The starting design was a helical minibinder of 92 residues, modelled against an NADPH-dependent FMN reductase. All structures and binding effects described here were inferred by computation, and none was observed in an experiment.

Target sequence: MEKNRKIVGLCGSLRKGSYNAMLLKVAGSLIPKDIEFETVSFEDVPVYNEDHDLPQVEERPASVVKFRNALATADAFIIVSPEYNYSIPGGLKNAIDWASRGKDSPLMHKPVALMGATQGMWGTVRMQNAFSPVFTFLNMNPVLQPEVLIAQAQNKFDDNGNLNDEKTISIIQKKIDNLISASKV

Starting binder sequence: MTPEERAAHARTRALNIRALRALLEMDDDFTPAQRRLFELVLANAEANRPGADDPEVLDALQRVIDETTDPEQRADAIRDFQHMLRKYGIRR

Helix 1 of the binder supplied much of the interface. Its L15 and N16 met target N129, its R18 paired with target E147, and its A19, L20, L23 and M26 covered a nonpolar surface formed by target V125, W122, L149 and I171. In the following loop, binder D27 and D28 formed salt bridges with target K156 and K167. Helix 2 placed F38 against target M121 and W122, while helix 4 brought R79 and H83 to target Y86 and paired D80 with target R126. This design was the first baseline, the best design so far against which a mutation was judged.

The first design carried Q73R in helix 4, and predicted binding was unchanged. The glutamine had only grazed target Q119 and Q154, and the longer, charged arginine did the same. New packing elsewhere, of binder M26 on target V148 and binder M84 on target R126, brought no evident benefit, so the baseline stood.

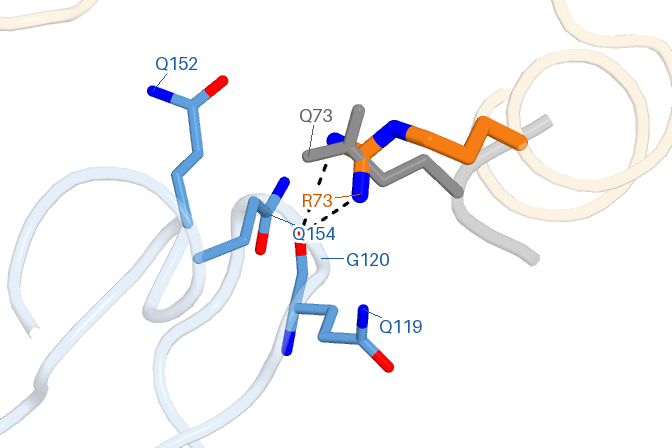
Binder mutation Q73R near target Q119 and Q154, with the old side chain in gray, the new one in orange and target residues in blue. Dashes in these pictures mark polar contacts in a single prediction; a bond that most other predictions lack is treated as absent in the text.

L37A, in helix 2, also left predicted binding about the same. Neither leucine nor alanine held a consistent contact with the target in this comparison, which may explain why shortening the side chain was tolerated. Leucine was retained.

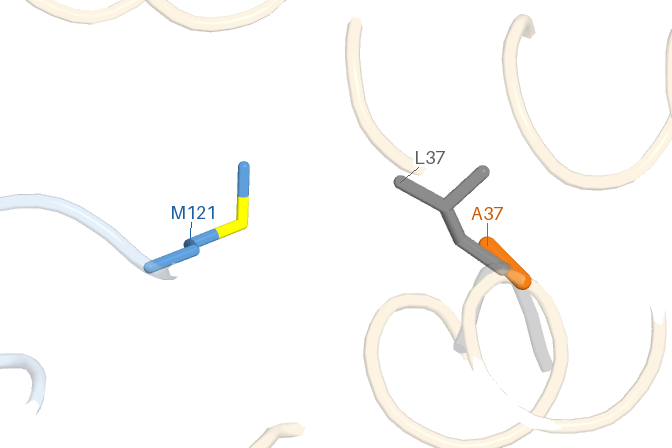
Binder mutation L37A, shown with target M121.

With L23Y in helix 1, predicted binding was greatly reduced. The leucine had rested against target W122 and L149, whereas the tyrosine design could not be placed reliably on the target. A larger, rigid ring with a polar tip probably did not fit the space that suited leucine.

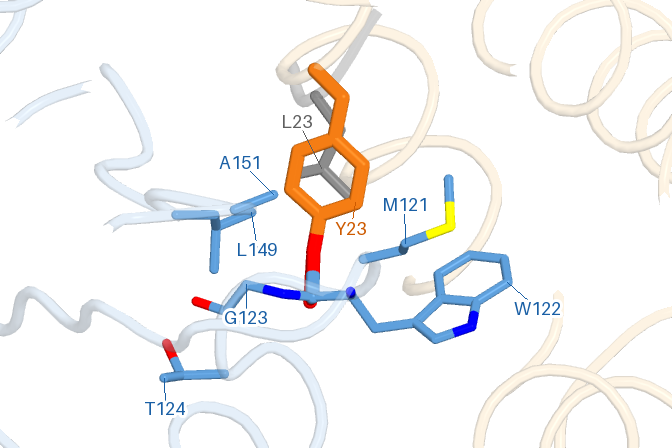
Binder mutation L23Y among target M121, W122, L149 and A151.

L15F, also in helix 1, improved predicted binding. Leucine had touched only target N129, but phenylalanine reached V125, Q128 and E147 as well, suggesting that its broad face covered this surface more fully. Binder R18 gained packing against target E147, although binder L20 left target W122 and binder Q34 lost its hydrogen bond to target Q152. This design became the baseline.

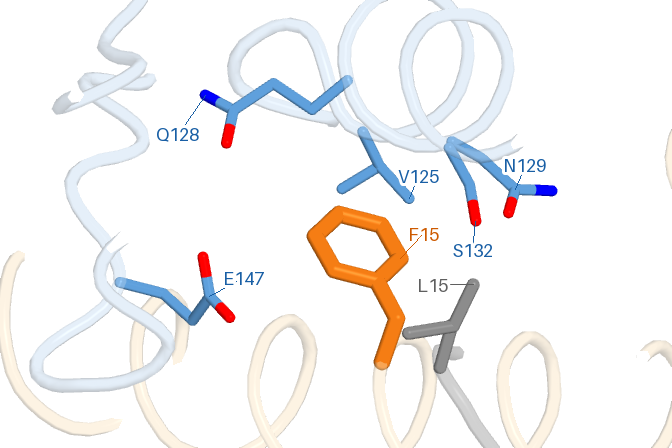
Binder mutation L15F beside target V125, Q128, N129 and E147.

The loop mutation D29H made no appreciable difference to predicted binding. Aspartate had formed a hydrogen bond with target N155, while histidine merely brushed target Q152. That bond apparently contributed little, as is common where water can replace a polar partner. The mutation was not kept.

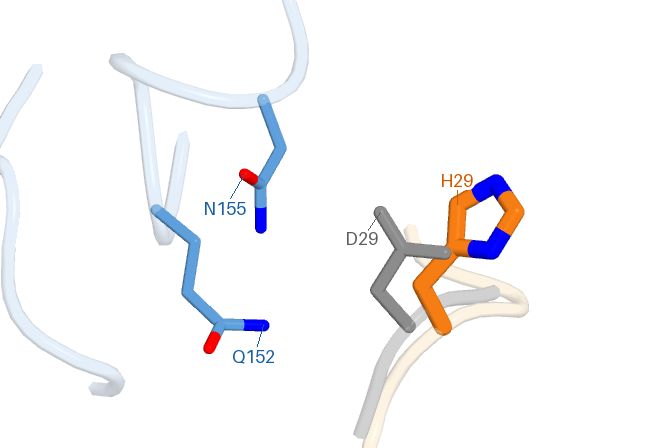
Binder mutation D29H with target Q152 and N155.

Predicted binding was improved by M26Y, at the end of helix 1. Methionine had lain against target V148, L149 and I171 and made a backbone hydrogen bond to K156. Tyrosine kept only the I171 contact, and binder A19 lost its packing on target V125. A ring has less flexibility to lose on binding than a methionine, but the contacts themselves did not explain the gain. The baseline now carried L15F and M26Y.

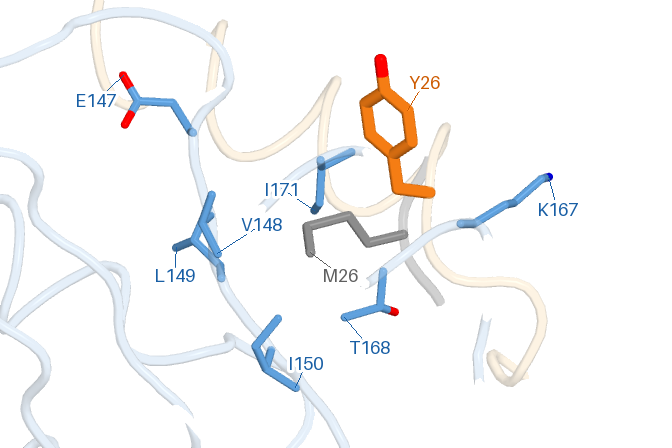
Binder mutation M26Y, with target residues including V148, L149 and I171.

H83W, in helix 4, reduced predicted binding. Histidine had sat against target Y86, and tryptophan kept that contact while extending to target R126. Meanwhile, binder A22 lost its contact with target E147. The bulkier ring may have disturbed the fit elsewhere, and the design was set aside.

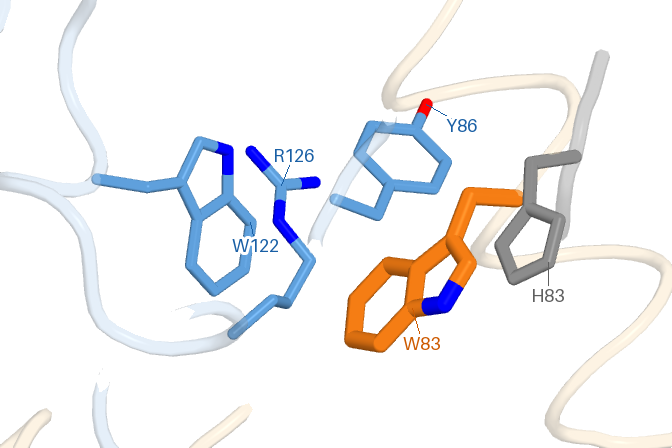
Binder mutation H83W near target Y86, W122 and R126.

In the same helix, R79L caused a large reduction in predicted binding. Arginine made only glancing contact with target Y86 in the baseline, yet the leucine design had no dependable bound arrangement. So light a contact did not account for the loss, although the charge or polarity of arginine may have mattered to the binder itself.

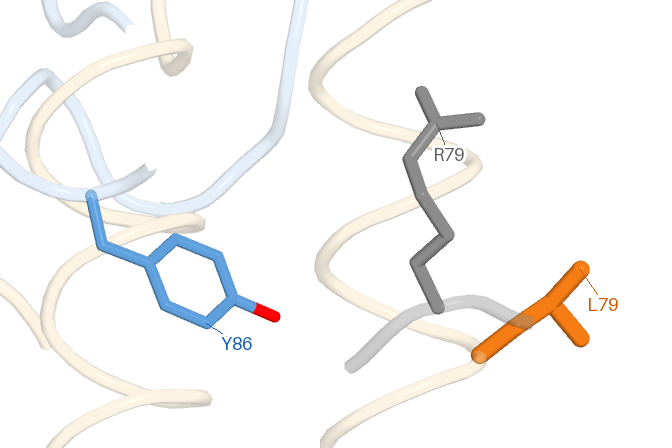
Binder mutation R79L beside target Y86, with the variant superimposed on the baseline pose.

When H83S was tried, predicted binding fell steeply. Serine scarcely reached target Y86, against which the histidine ring had packed. Helix 1 suffered too: binder F15 lost target E147, binder A19 lost target L149, and binder R18 lost a hydrogen bond to the backbone of target L144. Together with H83W, this suggested that position 83 suited a ring of moderate size.

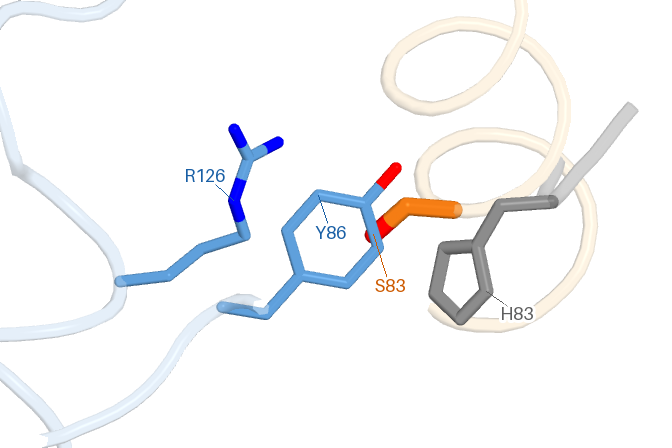
Binder mutation H83S with target Y86 and R126.

The design with D28Y in the loop showed reduced predicted binding. Aspartate had packed against target K167 and formed a salt bridge with it. Tyrosine instead lay against target I150, A151 and K156, with a backbone hydrogen bond to Q152, and binder R18 lost its bond to the target L144 backbone. The new contacts apparently could not repay the loss of a complementary charge pair.

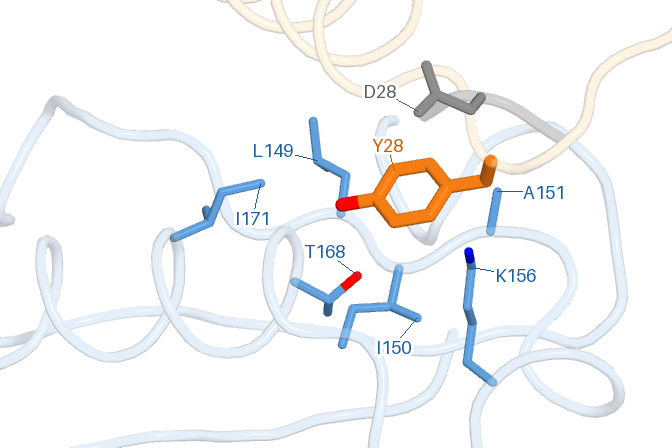
Binder mutation D28Y near target I150, A151 and K156, with the old binder superimposed on the new pose.

L37K, in helix 2, sharply reduced predicted binding. In this baseline the leucine rested on target M121, and with lysine no trustworthy pose emerged. Since alanine had been tolerated in the starting design, placing a charge beside a nonpolar patch seemed a likelier cause than simply removing leucine.

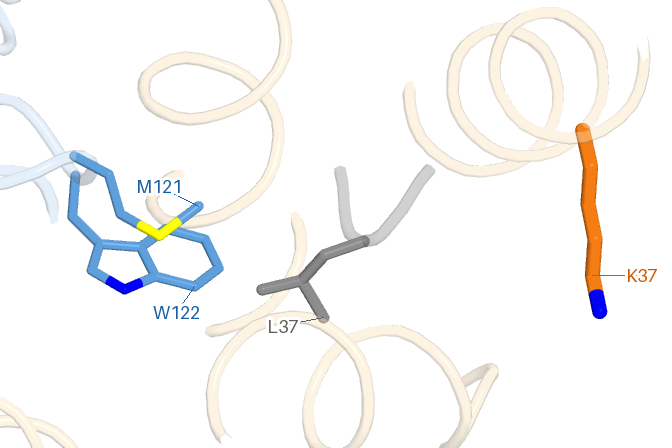
Binder mutation L37K near target M121 and W122, with the variant overlaid on the baseline pose.

At the neighbouring position, F38W lowered predicted binding. Tryptophan preserved the packing of phenylalanine against target M121 and W122 and added a hydrogen bond to the M121 backbone. In helix 1, however, binder A19 moved its contact from target L149 to V125, binder R18 lost its bond to target L144, and binder A22 lost target E147. Accommodating the larger ring may have cost more than the added bond returned.

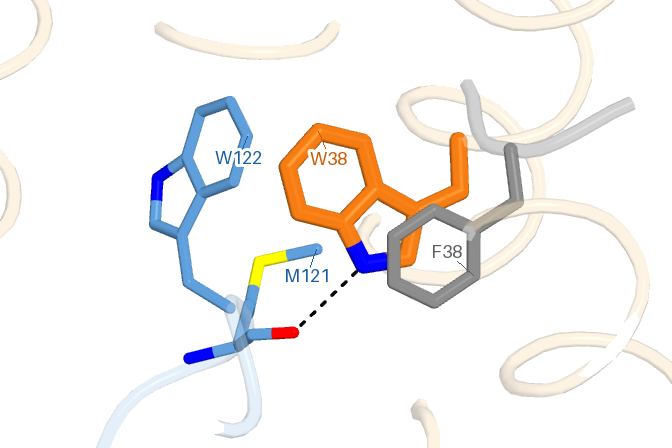
Binder mutation F38W against target M121 and W122.

Predicted binding was also reduced by R11V in helix 1. Arginine had skimmed target S132 and T136, while valine made no lasting contact, and the contacts of binder R18, A19 and A22 changed as they had with F38W. Valine branches close to the backbone and is a poor helix former, so it may have unsettled this stretch.

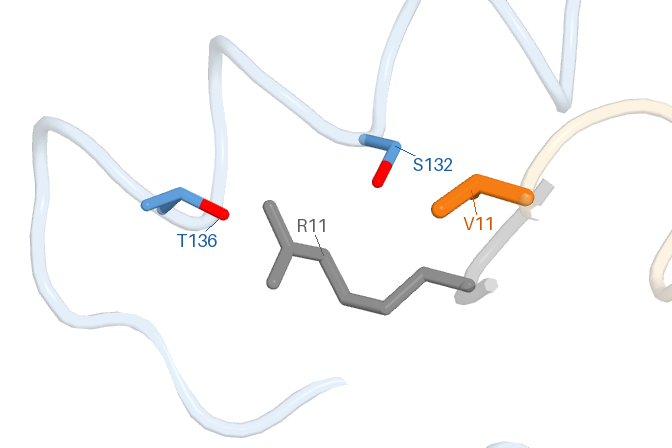
Binder mutation R11V with target S132 and T136.

R79F, in helix 4, gave a design with greatly reduced predicted binding. Where arginine had lightly touched target Y86, phenylalanine left the binder without a reliable placement. Both an aliphatic and an aromatic replacement had now fared badly, pointing to a preference for a charged or polar residue that the contacts did not reveal.

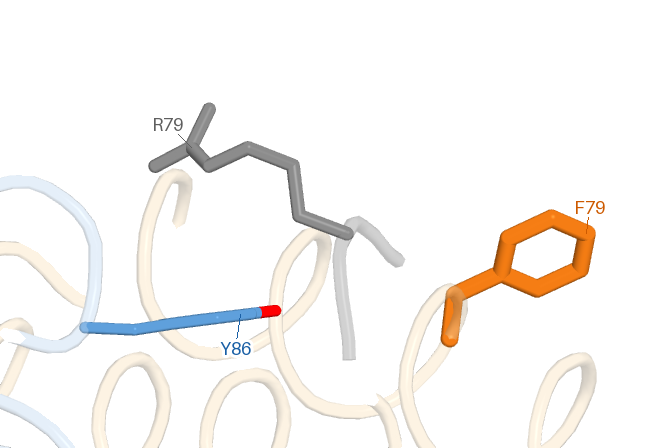
Binder mutation R79F beside target Y86, with the variant overlaid on the baseline pose.

With F38M in helix 2, predicted binding was reduced. Methionine kept the contact with target M121 but lost W122, and the binder shifted on the target. Binder F15 exchanged target Q128 and E147 for R126, and binder A19 came against target W122 and V125. Taken with F38W, this suggested that a phenyl ring had the size and shape to keep the binder seated.

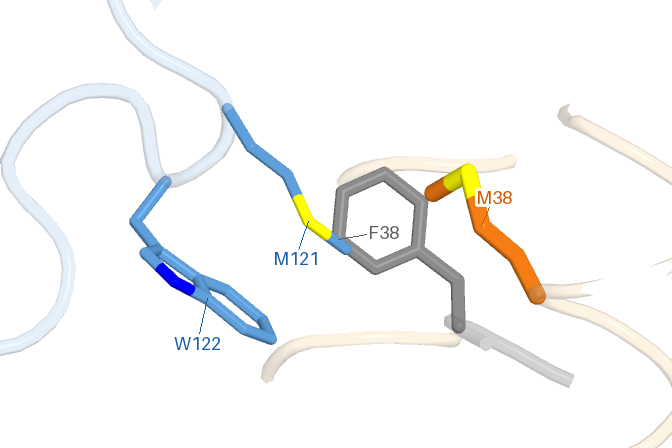
Binder mutation F38M, shown with target M121 and W122.

L61Y, in helix 3, improved predicted binding and was carried forward. Leucine had made no persistent contact with the target, whereas tyrosine both packed against target W122 and formed a hydrogen bond with it. Binder D29 also gained packing on target N155. The longer reach and hydroxyl group of tyrosine probably allowed helix 3 to join the interface.

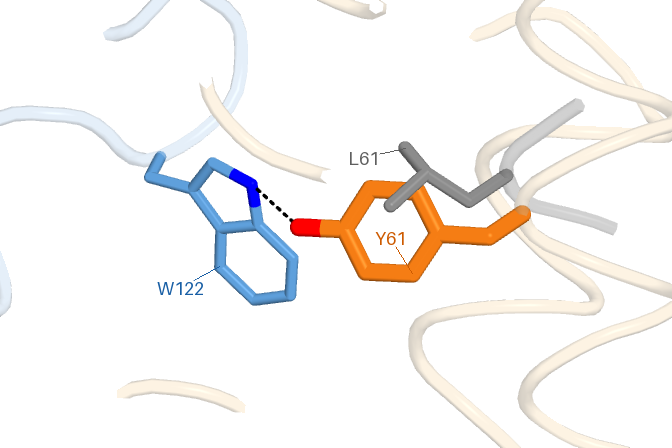
Binder mutation L61Y beside target W122.

The best design overall combined L15F, M26Y and L61Y. Its predicted binding was greatly improved over the start, and its interface was modelled with confidence.

Final binder sequence: MTPEERAAHARTRAFNIRALRALLEYDDDFTPAQRRLFELVLANAEANRPGADDPEVLDAYQRVIDETTDPEQRADAIRDFQHMLRKYGIRR

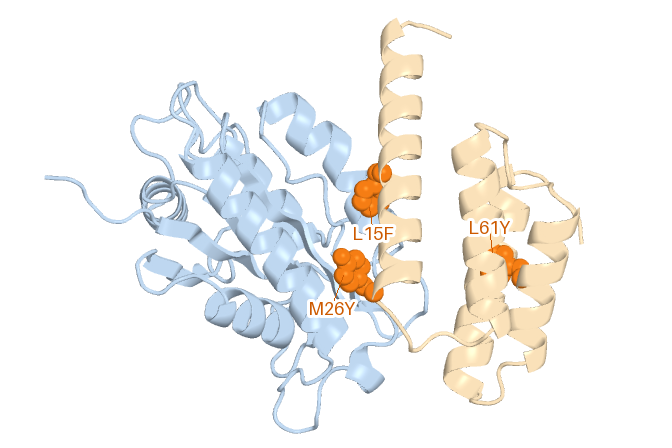
The whole final complex, with the target in pale blue, the binder in pale orange and the side chains changed by L15F, M26Y and L61Y as orange spheres.

Against this target, the predictions favored aromatic side chains at particular binder positions: F15 across target V125, Q128, N129 and E147, Y26 on target I171, and Y61 on target W122. They favored keeping a close match of size and shape elsewhere, with leucine at 23 against target L149, phenylalanine at 38 against target M121 and W122, and histidine at 83 against target Y86. Around this packing lay salt bridges from binder R18, D27, D28 and D80 to target E147, K156, K167 and R126, respectively, although only D28 was tested by mutation.

The predictions disfavored larger rings at binder positions 23, 38 and 83, methionine at 38, serine at 83, lysine at 37 and tyrosine in place of the charge at 28. They also favored retaining binder R11 and R79 over the nonpolar replacements tried, even though these arginines hardly met the target. An added local contact was no guarantee of improved predicted binding when established contacts were lost in exchange.